Nanobody variants against thymidylate synthase

A lone histidine sits on a strand in this site on thymidylate synthase, beside helices that mix hydrophobic side chains with glutamates. The binder is a nanobody. All structures here are computed, so read every effect on binding as a prediction rather than a measurement.

Target sequence: MNSKKLESQILDSSVLVAVSEQVSSDIGGEVVILNLKSGVYHGLNEVGARIWSLIQEAKTVQEVKATLLQEYAVEQEQCDREVQELLQQLQAAELIEVKNETFA

Starting nanobody: QVQLQESGGGLVQPGGSLRLSCAASGFIFRGSSMSWVRQAPGEGREWVSDIKGRGGRTFYADSVKGRFTIARDNVKNTLYLLMDSLKSDDTAVYYCARESPYSYIGEGPDYDHWGQGTQVTVSS

Here is the predicted structure of the unmutated complex.
């Protein structure tokens, strides 16, 4: 079967965790991440850094969104868009694992 | 739907002052790094200034240091550029831009959303 690399969909129920093959450092509220597998350096601003800190342990997307809604007093649609966009970038950079329920 | 809307541009004489505003909506403004970028006629875009989310640290291009001040109001979700001692070289369209929350390090600033721009014209 020729299964191309198909990135998992990122759903509210998806479980996220940062990959182990990375090293990250908090620098003044922003984060620099070295992906040890690719050798690429990545940067996250303050919002991205907060999301990154939350997923150092396994978390659902819903849990991440709930935390941001409480901390930033933003509307649900704004939070949904921001979280989704960042997680897609982290997934494409191979910095997170996204685990969904097995399809029936 | 991230929206950025600049205002406050206009015609001013050399030595004059202007205040640019950028109304922001549709994203987490308080935690975002924001920039002003300008484009003079027939030239590429030039970074002018940025302000980080936490602590509000500010950075300026050498060409504007001491004359321009970037500021933000996290209650009104508004970014400002206070421009003093304007010169003819400052004539440009000024854009408010949101820095991507995510970037590749070593490749200049990555802006994922831009305003429509506001014209600043400094002429004698």
């Amino acid at each position: 079967m020729n299964s191309k690399k198909l990135e998992s969909q990122i759903l509210d129920s998806s479980v996220l965790v940062a990959v182990s093959e990375q090293v990250s450092s908090d620098i003044g509220g922003e984060v620099v991440i070295l992906n040890l597998k690719s050798g690429v350096y990545h940067g996250l601003n303050e919002v991205g850094a907060r999301i990154w800190s939350l997923i150092q342990e396994a978390k659902t997307v819903q849990e991440v969104k709930a935390t941001l809604l409480q901390e930033y007093a933003v509307e649900q649609e704004q939070c949904d868009r921001e979280v989704q966009e960042l997680l897609q970038q982290l997934q494409a950079a191979e910095l997170i694992e996204v685990k969904n329920e097995t399809f029936a | 739907q991230v929206q950025l809307q600049e205002s406050g541009g206009g015609l001013v004489q050399p030595g004059g002052s202007l205040r640019l505003s950028c109304a922001a909506s549709g994203f987490i403004f308080r935690g975002s790094s924001m920039s002003w970028v300008r484009q003079a006629p027939g030239e590429g875009r030039e970074w002018v200034s940025d302000i980080k989310g936490r602590g509000g640290r500010t950075f300026y291009a050498d060409s504007v240091k001491g004359r321009f001040t970037i500021a933000r109001d996290n209650v009104k979700n508004t970014l400002y550029l206070l421009m003093d001692s304007l010169k003819s070289d400052d004539t440009a369209v000024y854009y408010c831009a949101r820095e991507s929350p995510y970037s590749y390090i070593g490749e200049g600033p990555d802006y994922d959303h831009w305003g429509q721009g506001t014209q600043v014209t400094v002429s004698s």

Numbering is sequential along each chain, not an antibody scheme, and residues are the binder's unless marked as the target's. At the start, CDR3 residues P101, S103 and I105 form backbone hydrogen bonds with target N45, G43 and Y41, while Y102 meets that histidine, target H42. CDR1 lies against target V47 and Y72, and CDR2 reaches target E46.

Design 1. The mutation is Y104→I in CDR3, and predicted binding improves. The tyrosine rests on target V40 and H42, whereas isoleucine only grazes that strand, and Y102 loses contact with target L90. These thinner contacts don't explain the gain. This becomes the working design.

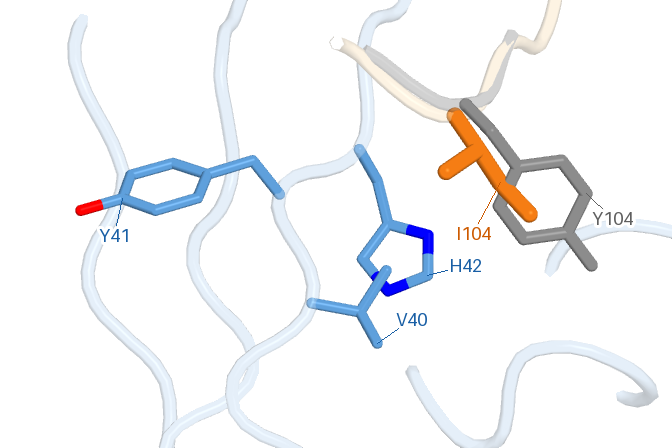
Y104→I beside target V40, Y41 and H42, with the old side chain gray, the new one orange and target residues blue. The close-ups each come from a single predicted structure, whose polar contacts are dashed; only those that persist from model to model count as bonds in the text.

Design 2. Were the binder to take on G26→N + R57→L, the expected result would be essentially unchanged binding. In CDR1, position 26 bonds to target R81 through its backbone, which asparagine also manages. In CDR2, leucine gives up only a faint contact with target I27. Neither mutation is kept.

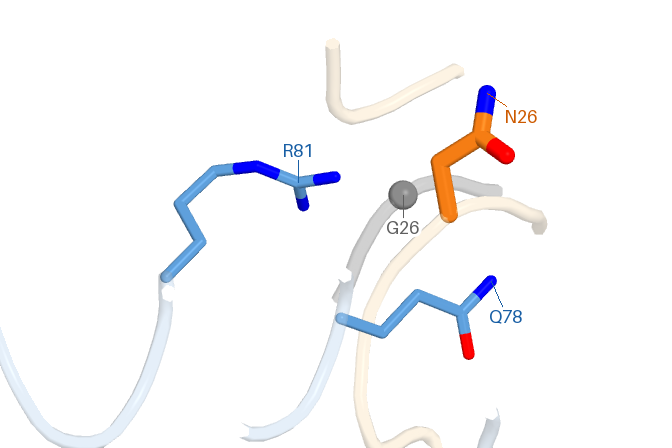
G26→N with target Q78 and R81.

Design 3. The G53→H variant, set against the working design, is a weaker binder in the prediction. Histidine adds CDR2 packing against target E30 and E46, but neighboring R54 loses its backbone hydrogen bond to target E46. The extra bulk may push the loop out of position, and glycine stays.

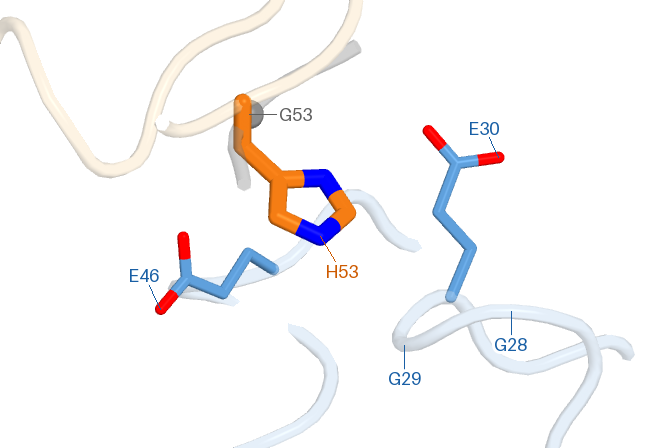
G53→H near target G28, G29, E30 and E46.

Design 4. After S100→N + P101→M in CDR3, modeled binding moves upward. Position 100 remains in light contact. Methionine preserves the backbone bond to target N45 and adds packing against target N45, V47, E82 and L86. That is a plausible source of the gain, though this pair alone can't assign credit. Both mutations join the working design.

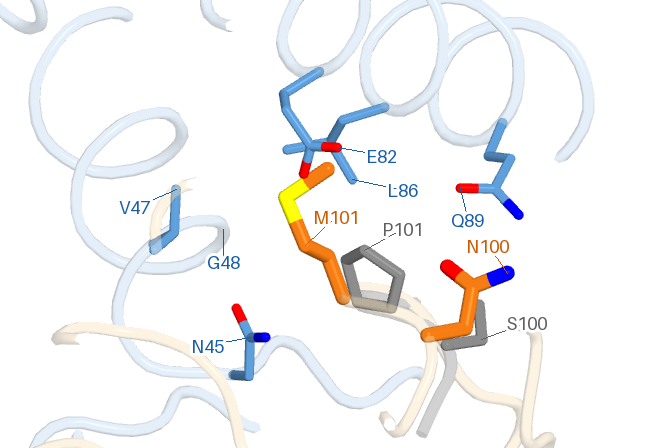
S100→N + P101→M among target N45, V47, E82, L86 and Q89.

Design 5. Predicted affinity for the S33→K variant stays about the same. CDR1 loses the serine's hydrogen bond to target E30 and the G31 backbone bond to target V47. Meanwhile K52 forms a salt bridge with target E30, which may compensate. The working design is unchanged.

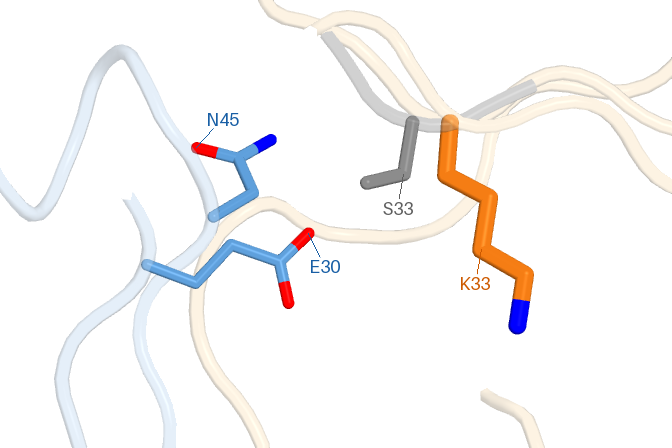
S33→K with target E30 and N45.

Design 6. Judged against the working design, the S33→P variant's computed hold is neither firmer nor looser. Proline rests against target N45, the same two hydrogen bonds disappear, and K52 again pairs with target E30. Serine looks replaceable here, but it stays.

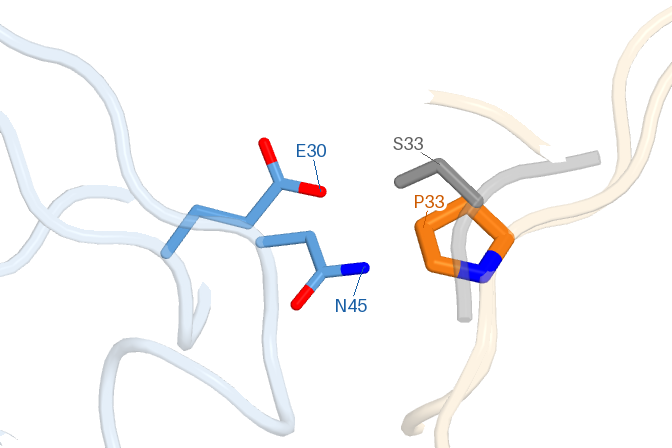
S33→P with target E30 and N45.

Design 7. The mutations are I28→R + Y102→W, and predicted binding worsens sharply. Beforehand, I28 in CDR1 sits against target V47, Y72 and V74, while Y102 hydrogen-bonds to target H42. The variant can't be placed reliably, so its contacts are unknown. A charge on a hydrophobic patch or an oversized ring could each be responsible. Both are dropped.

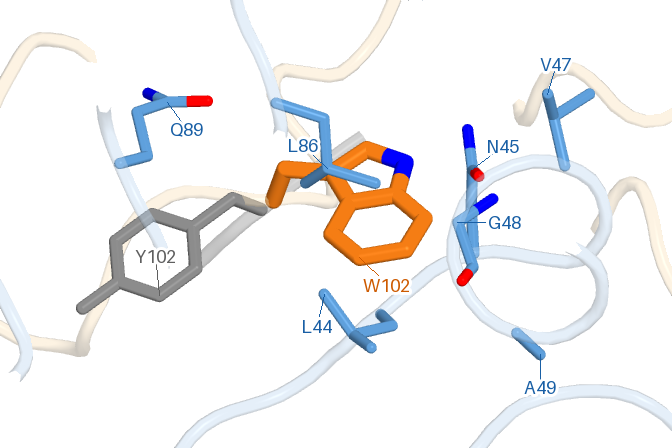
Y102→W laid onto the earlier design's pose, near target L44, N45, L86 and Q89.

Design 8. Were the binder to take on G31→V, the predicted result would be weaker binding. Valine trades glycine's backbone bond to target V47 for packing on target V47 and Y72. I28 loses both of those partners, and R30 loses its bond to the backbone of target E71. The new side chain seems to crowd out its CDR1 neighbors, and it isn't kept.

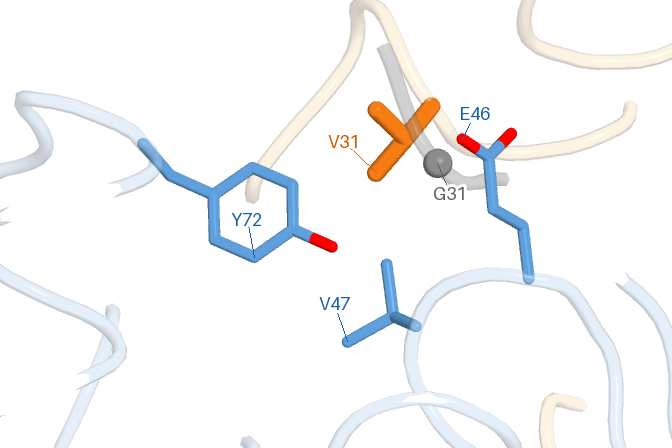
G31→V beside target E46, V47 and Y72.

Design 9. The G31→V + M101→L variant is predicted to be a much weaker binder than the working design. Valine again disturbs I28 and R30, and leucine lacks methionine's contact with target E82. The drop exceeds that for valine alone, suggesting that leucine carries its own cost. Neither goes forward.

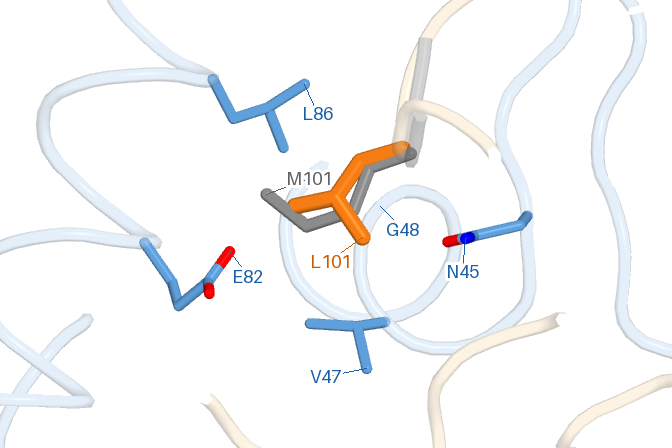
M101→L among target N45, V47, E82 and L86.

Design 10. After G31→E + Y102→E, modeled binding moves steeply downward. No dependable bound structure emerges to show new contacts. The pair removes the ring lying against target H42 and L44 and brings two negative charges to an already acidic site, either of which could hurt. The working design stands.

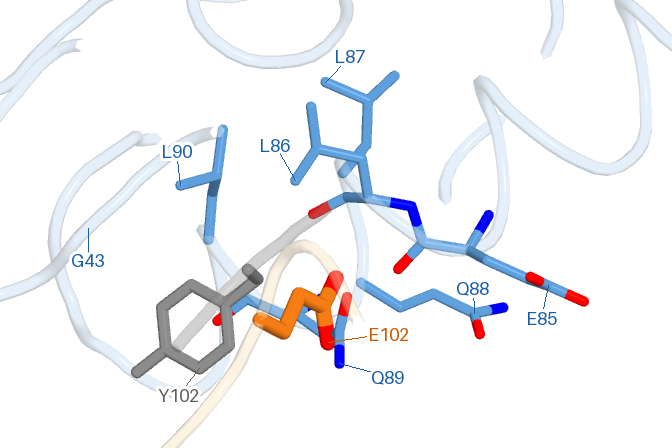
Y102→E laid onto the earlier design's pose, near target G43, E85, L86, Q89 and L90.

Design 11. Predicted affinity for the Y102→P variant goes far down. Its placement is uncertain too, but this time one mutation is responsible. Proline can't supply tyrosine's hydroxyl, probably can't cover target H42, L44, Q89 and A93, and may distort the neighboring backbone pairing. Tyrosine stays.

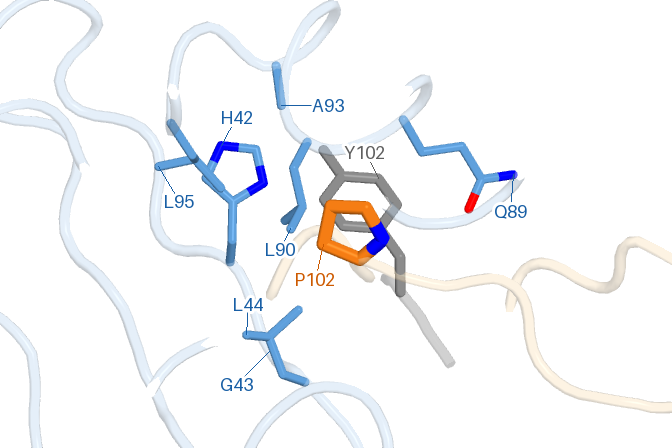
Y102→P with target H42, L44, Q89, L90 and A93.

Design 12. The I105→V variant's modeled hold on the target is about as firm as the working design's. Valine keeps the CDR3 backbone bond to target Y41 and exchanges packing on target G43 for target V32. Both side chains are β-branched and suit an extended backbone, which may explain the tie. Isoleucine remains.

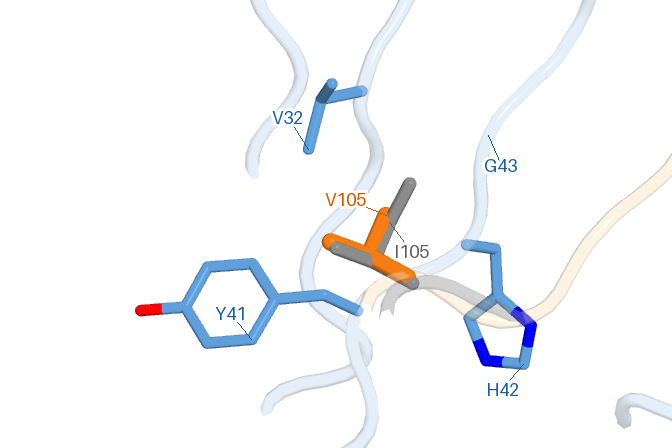
I105→V beside target V32, Y41, H42 and G43.

Design 13. The mutation is M101→Q, and computed binding worsens. Glutamine retains the backbone bond to target N45 but no longer packs against target V47 or E82. It is close to methionine in length, so its polar amide is probably a poorer match for this partly hydrophobic surface. Methionine stays.

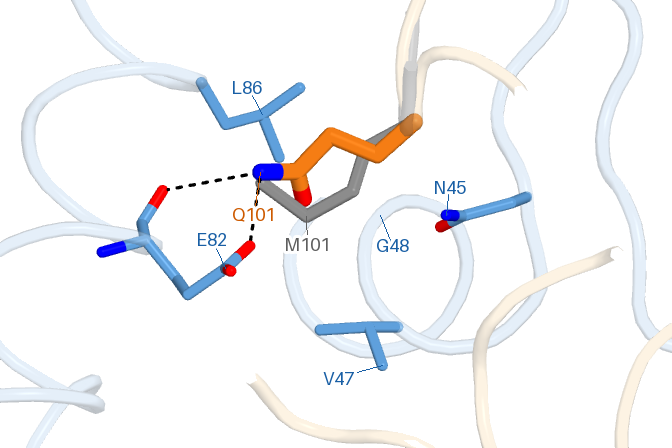
M101→Q among target N45, V47, E82 and L86.

Design 14. Were the binder to take on F27→R + M101→L, binding would be expected to weaken. Where phenylalanine skims the surface, R27 packs against target Q78 and bonds to it through the backbone. However, G26 loses its bond to target R81, I28 leaves target V47 and Y72, and leucine again misses target E82. Either mutation could contribute, and neither is kept.

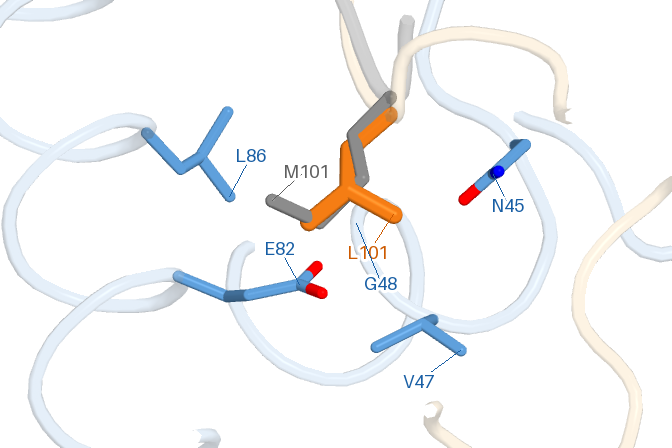
M101→L with target N45, V47, G48, E82 and L86.

Design 15. The N100→F variant, set against the working design, is a weaker predicted binder. The ring lies on target E85 and Q89, whereas asparagine makes only glancing contacts. However, M101 loses its packing on target N45, and G31 and S33 lose hydrogen bonds. Fitting the ring may shift the surrounding loops, and the mutation is set aside.

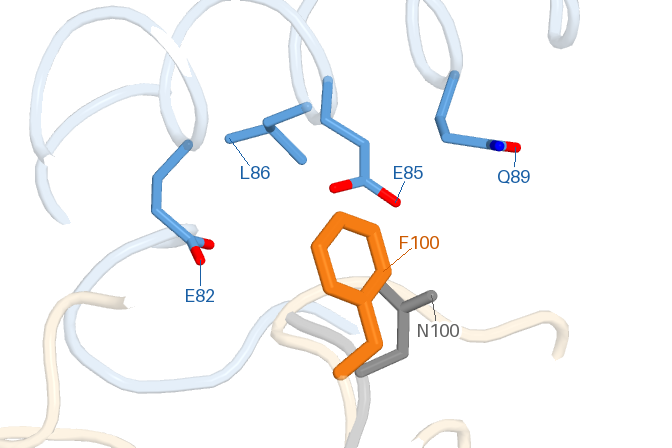
N100→F near target E82, E85, L86 and Q89.

Design 16. After R54→S in CDR2, modeled binding moves strongly upward. Arginine leans on target G29 and E46 without forming a salt bridge. Serine keeps the backbone bond to target E46 and adds one from its hydroxyl, while R57 gains a salt bridge with target E30 and N100 bonds to target Q89. A short donor apparently suits this glutamate better than a long cation. S54 enters the working design.

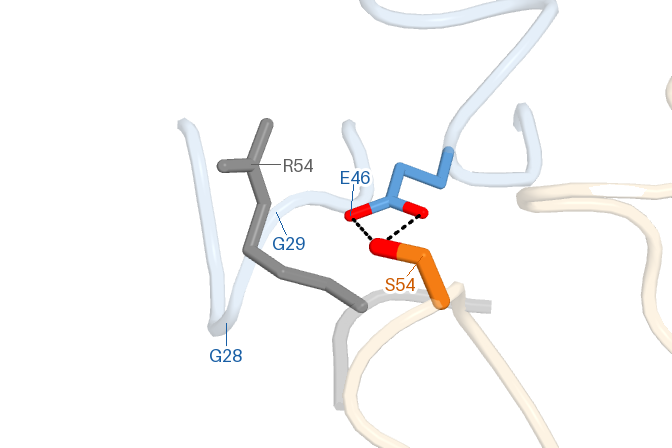
R54→S beside target G28, G29 and E46.

Design 17. Predicted affinity for M101→L on its own goes down sharply. Leucine holds the backbone bond and packing at target N45 but loses target V47, E82 and L86. Being hydrophobic is evidently insufficient, and methionine's longer, unbranched chain probably reaches where leucine can't. M101 is retained.

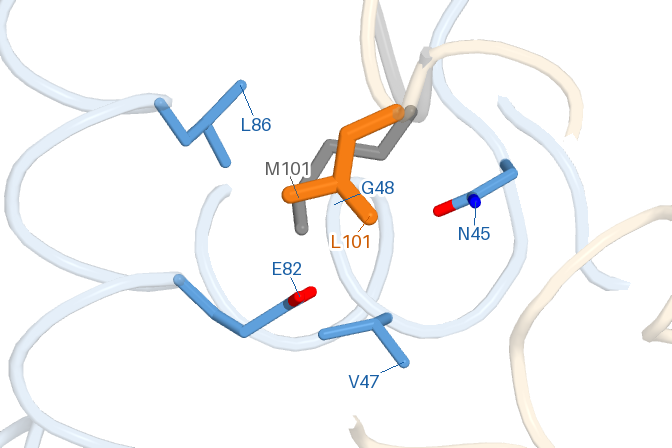
M101→L near target N45, V47, E82 and L86.

Design 18. Judged against the working design, the S33→A + Y102→L variant's predicted hold is looser. Position 33 makes little contact either way. Leucine still packs against target H42, L44 and Q89 but can't hydrogen-bond to the histidine through its side chain. Earlier tolerance at 33 points toward the loss of tyrosine, though that isn't isolated here. Neither is adopted.

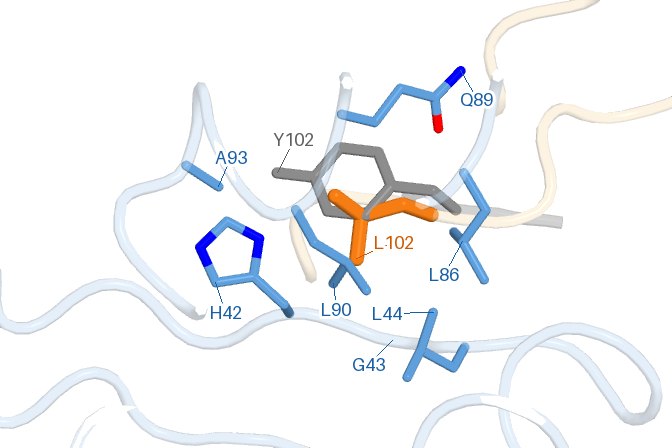
Y102→L with target H42, L44, Q89 and L90.

Design 19. The mutation is N100→P, and predicted binding improves. Proline gives up the hydrogen bond to target Q89 and only brushes target N45. Elsewhere, I28, S33 and R57 gain hydrogen bonds to target E82, E30 and G28, respectively. Proline may hold CDR3 in a favorable shape without phenylalanine's bulk. It is carried forward.

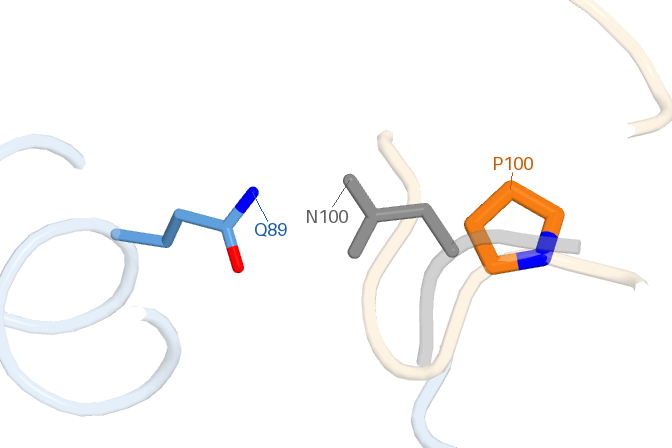
N100→P with target Q89.

The best design overall is design 19, which carries R54→S + S100→P + P101→M + Y104→I and is predicted to bind far better than the start.

Final nanobody: QVQLQESGGGLVQPGGSLRLSCAASGFIFRGSSMSWVRQAPGEGREWVSDIKGSGGRTFYADSVKGRFTIARDNVKNTLYLLMDSLKSDDTAVYYCAREPMYSIIGEGPDYDHWGQGTQVTVSS

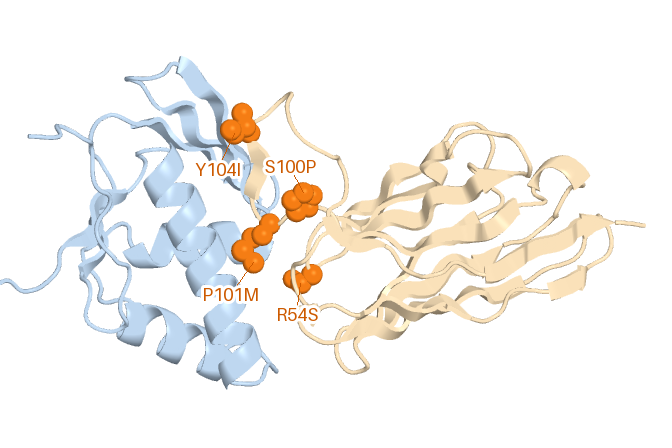
The final complex, with the target pale blue, the binder pale orange and side chains that differ from the start as orange spheres.

The predictions favor a CDR3 whose backbone pairs with target Y41, G43 and N45 and presents two key side chains. Position 101 wants methionine's flexible, nonpolar reach toward target V47, E82 and L86, and position 102 wants tyrosine's ring and hydroxyl at target H42. Around them, proline is favored at 100 and isoleucine at 104, while 105 accepts isoleucine or valine.

In CDR2, the predictions favor a small hydrogen-bond donor at 54, facing target E46. In CDR1, they favor leaving hydrophobic I28 seated on target V47, Y72 and V74, while position 33 is permissive. Avoid bulk at G31 and G53, phenylalanine at 100, and leucine or glutamine at 101. Added packing tends not to pay here when neighboring residues lose their own contacts.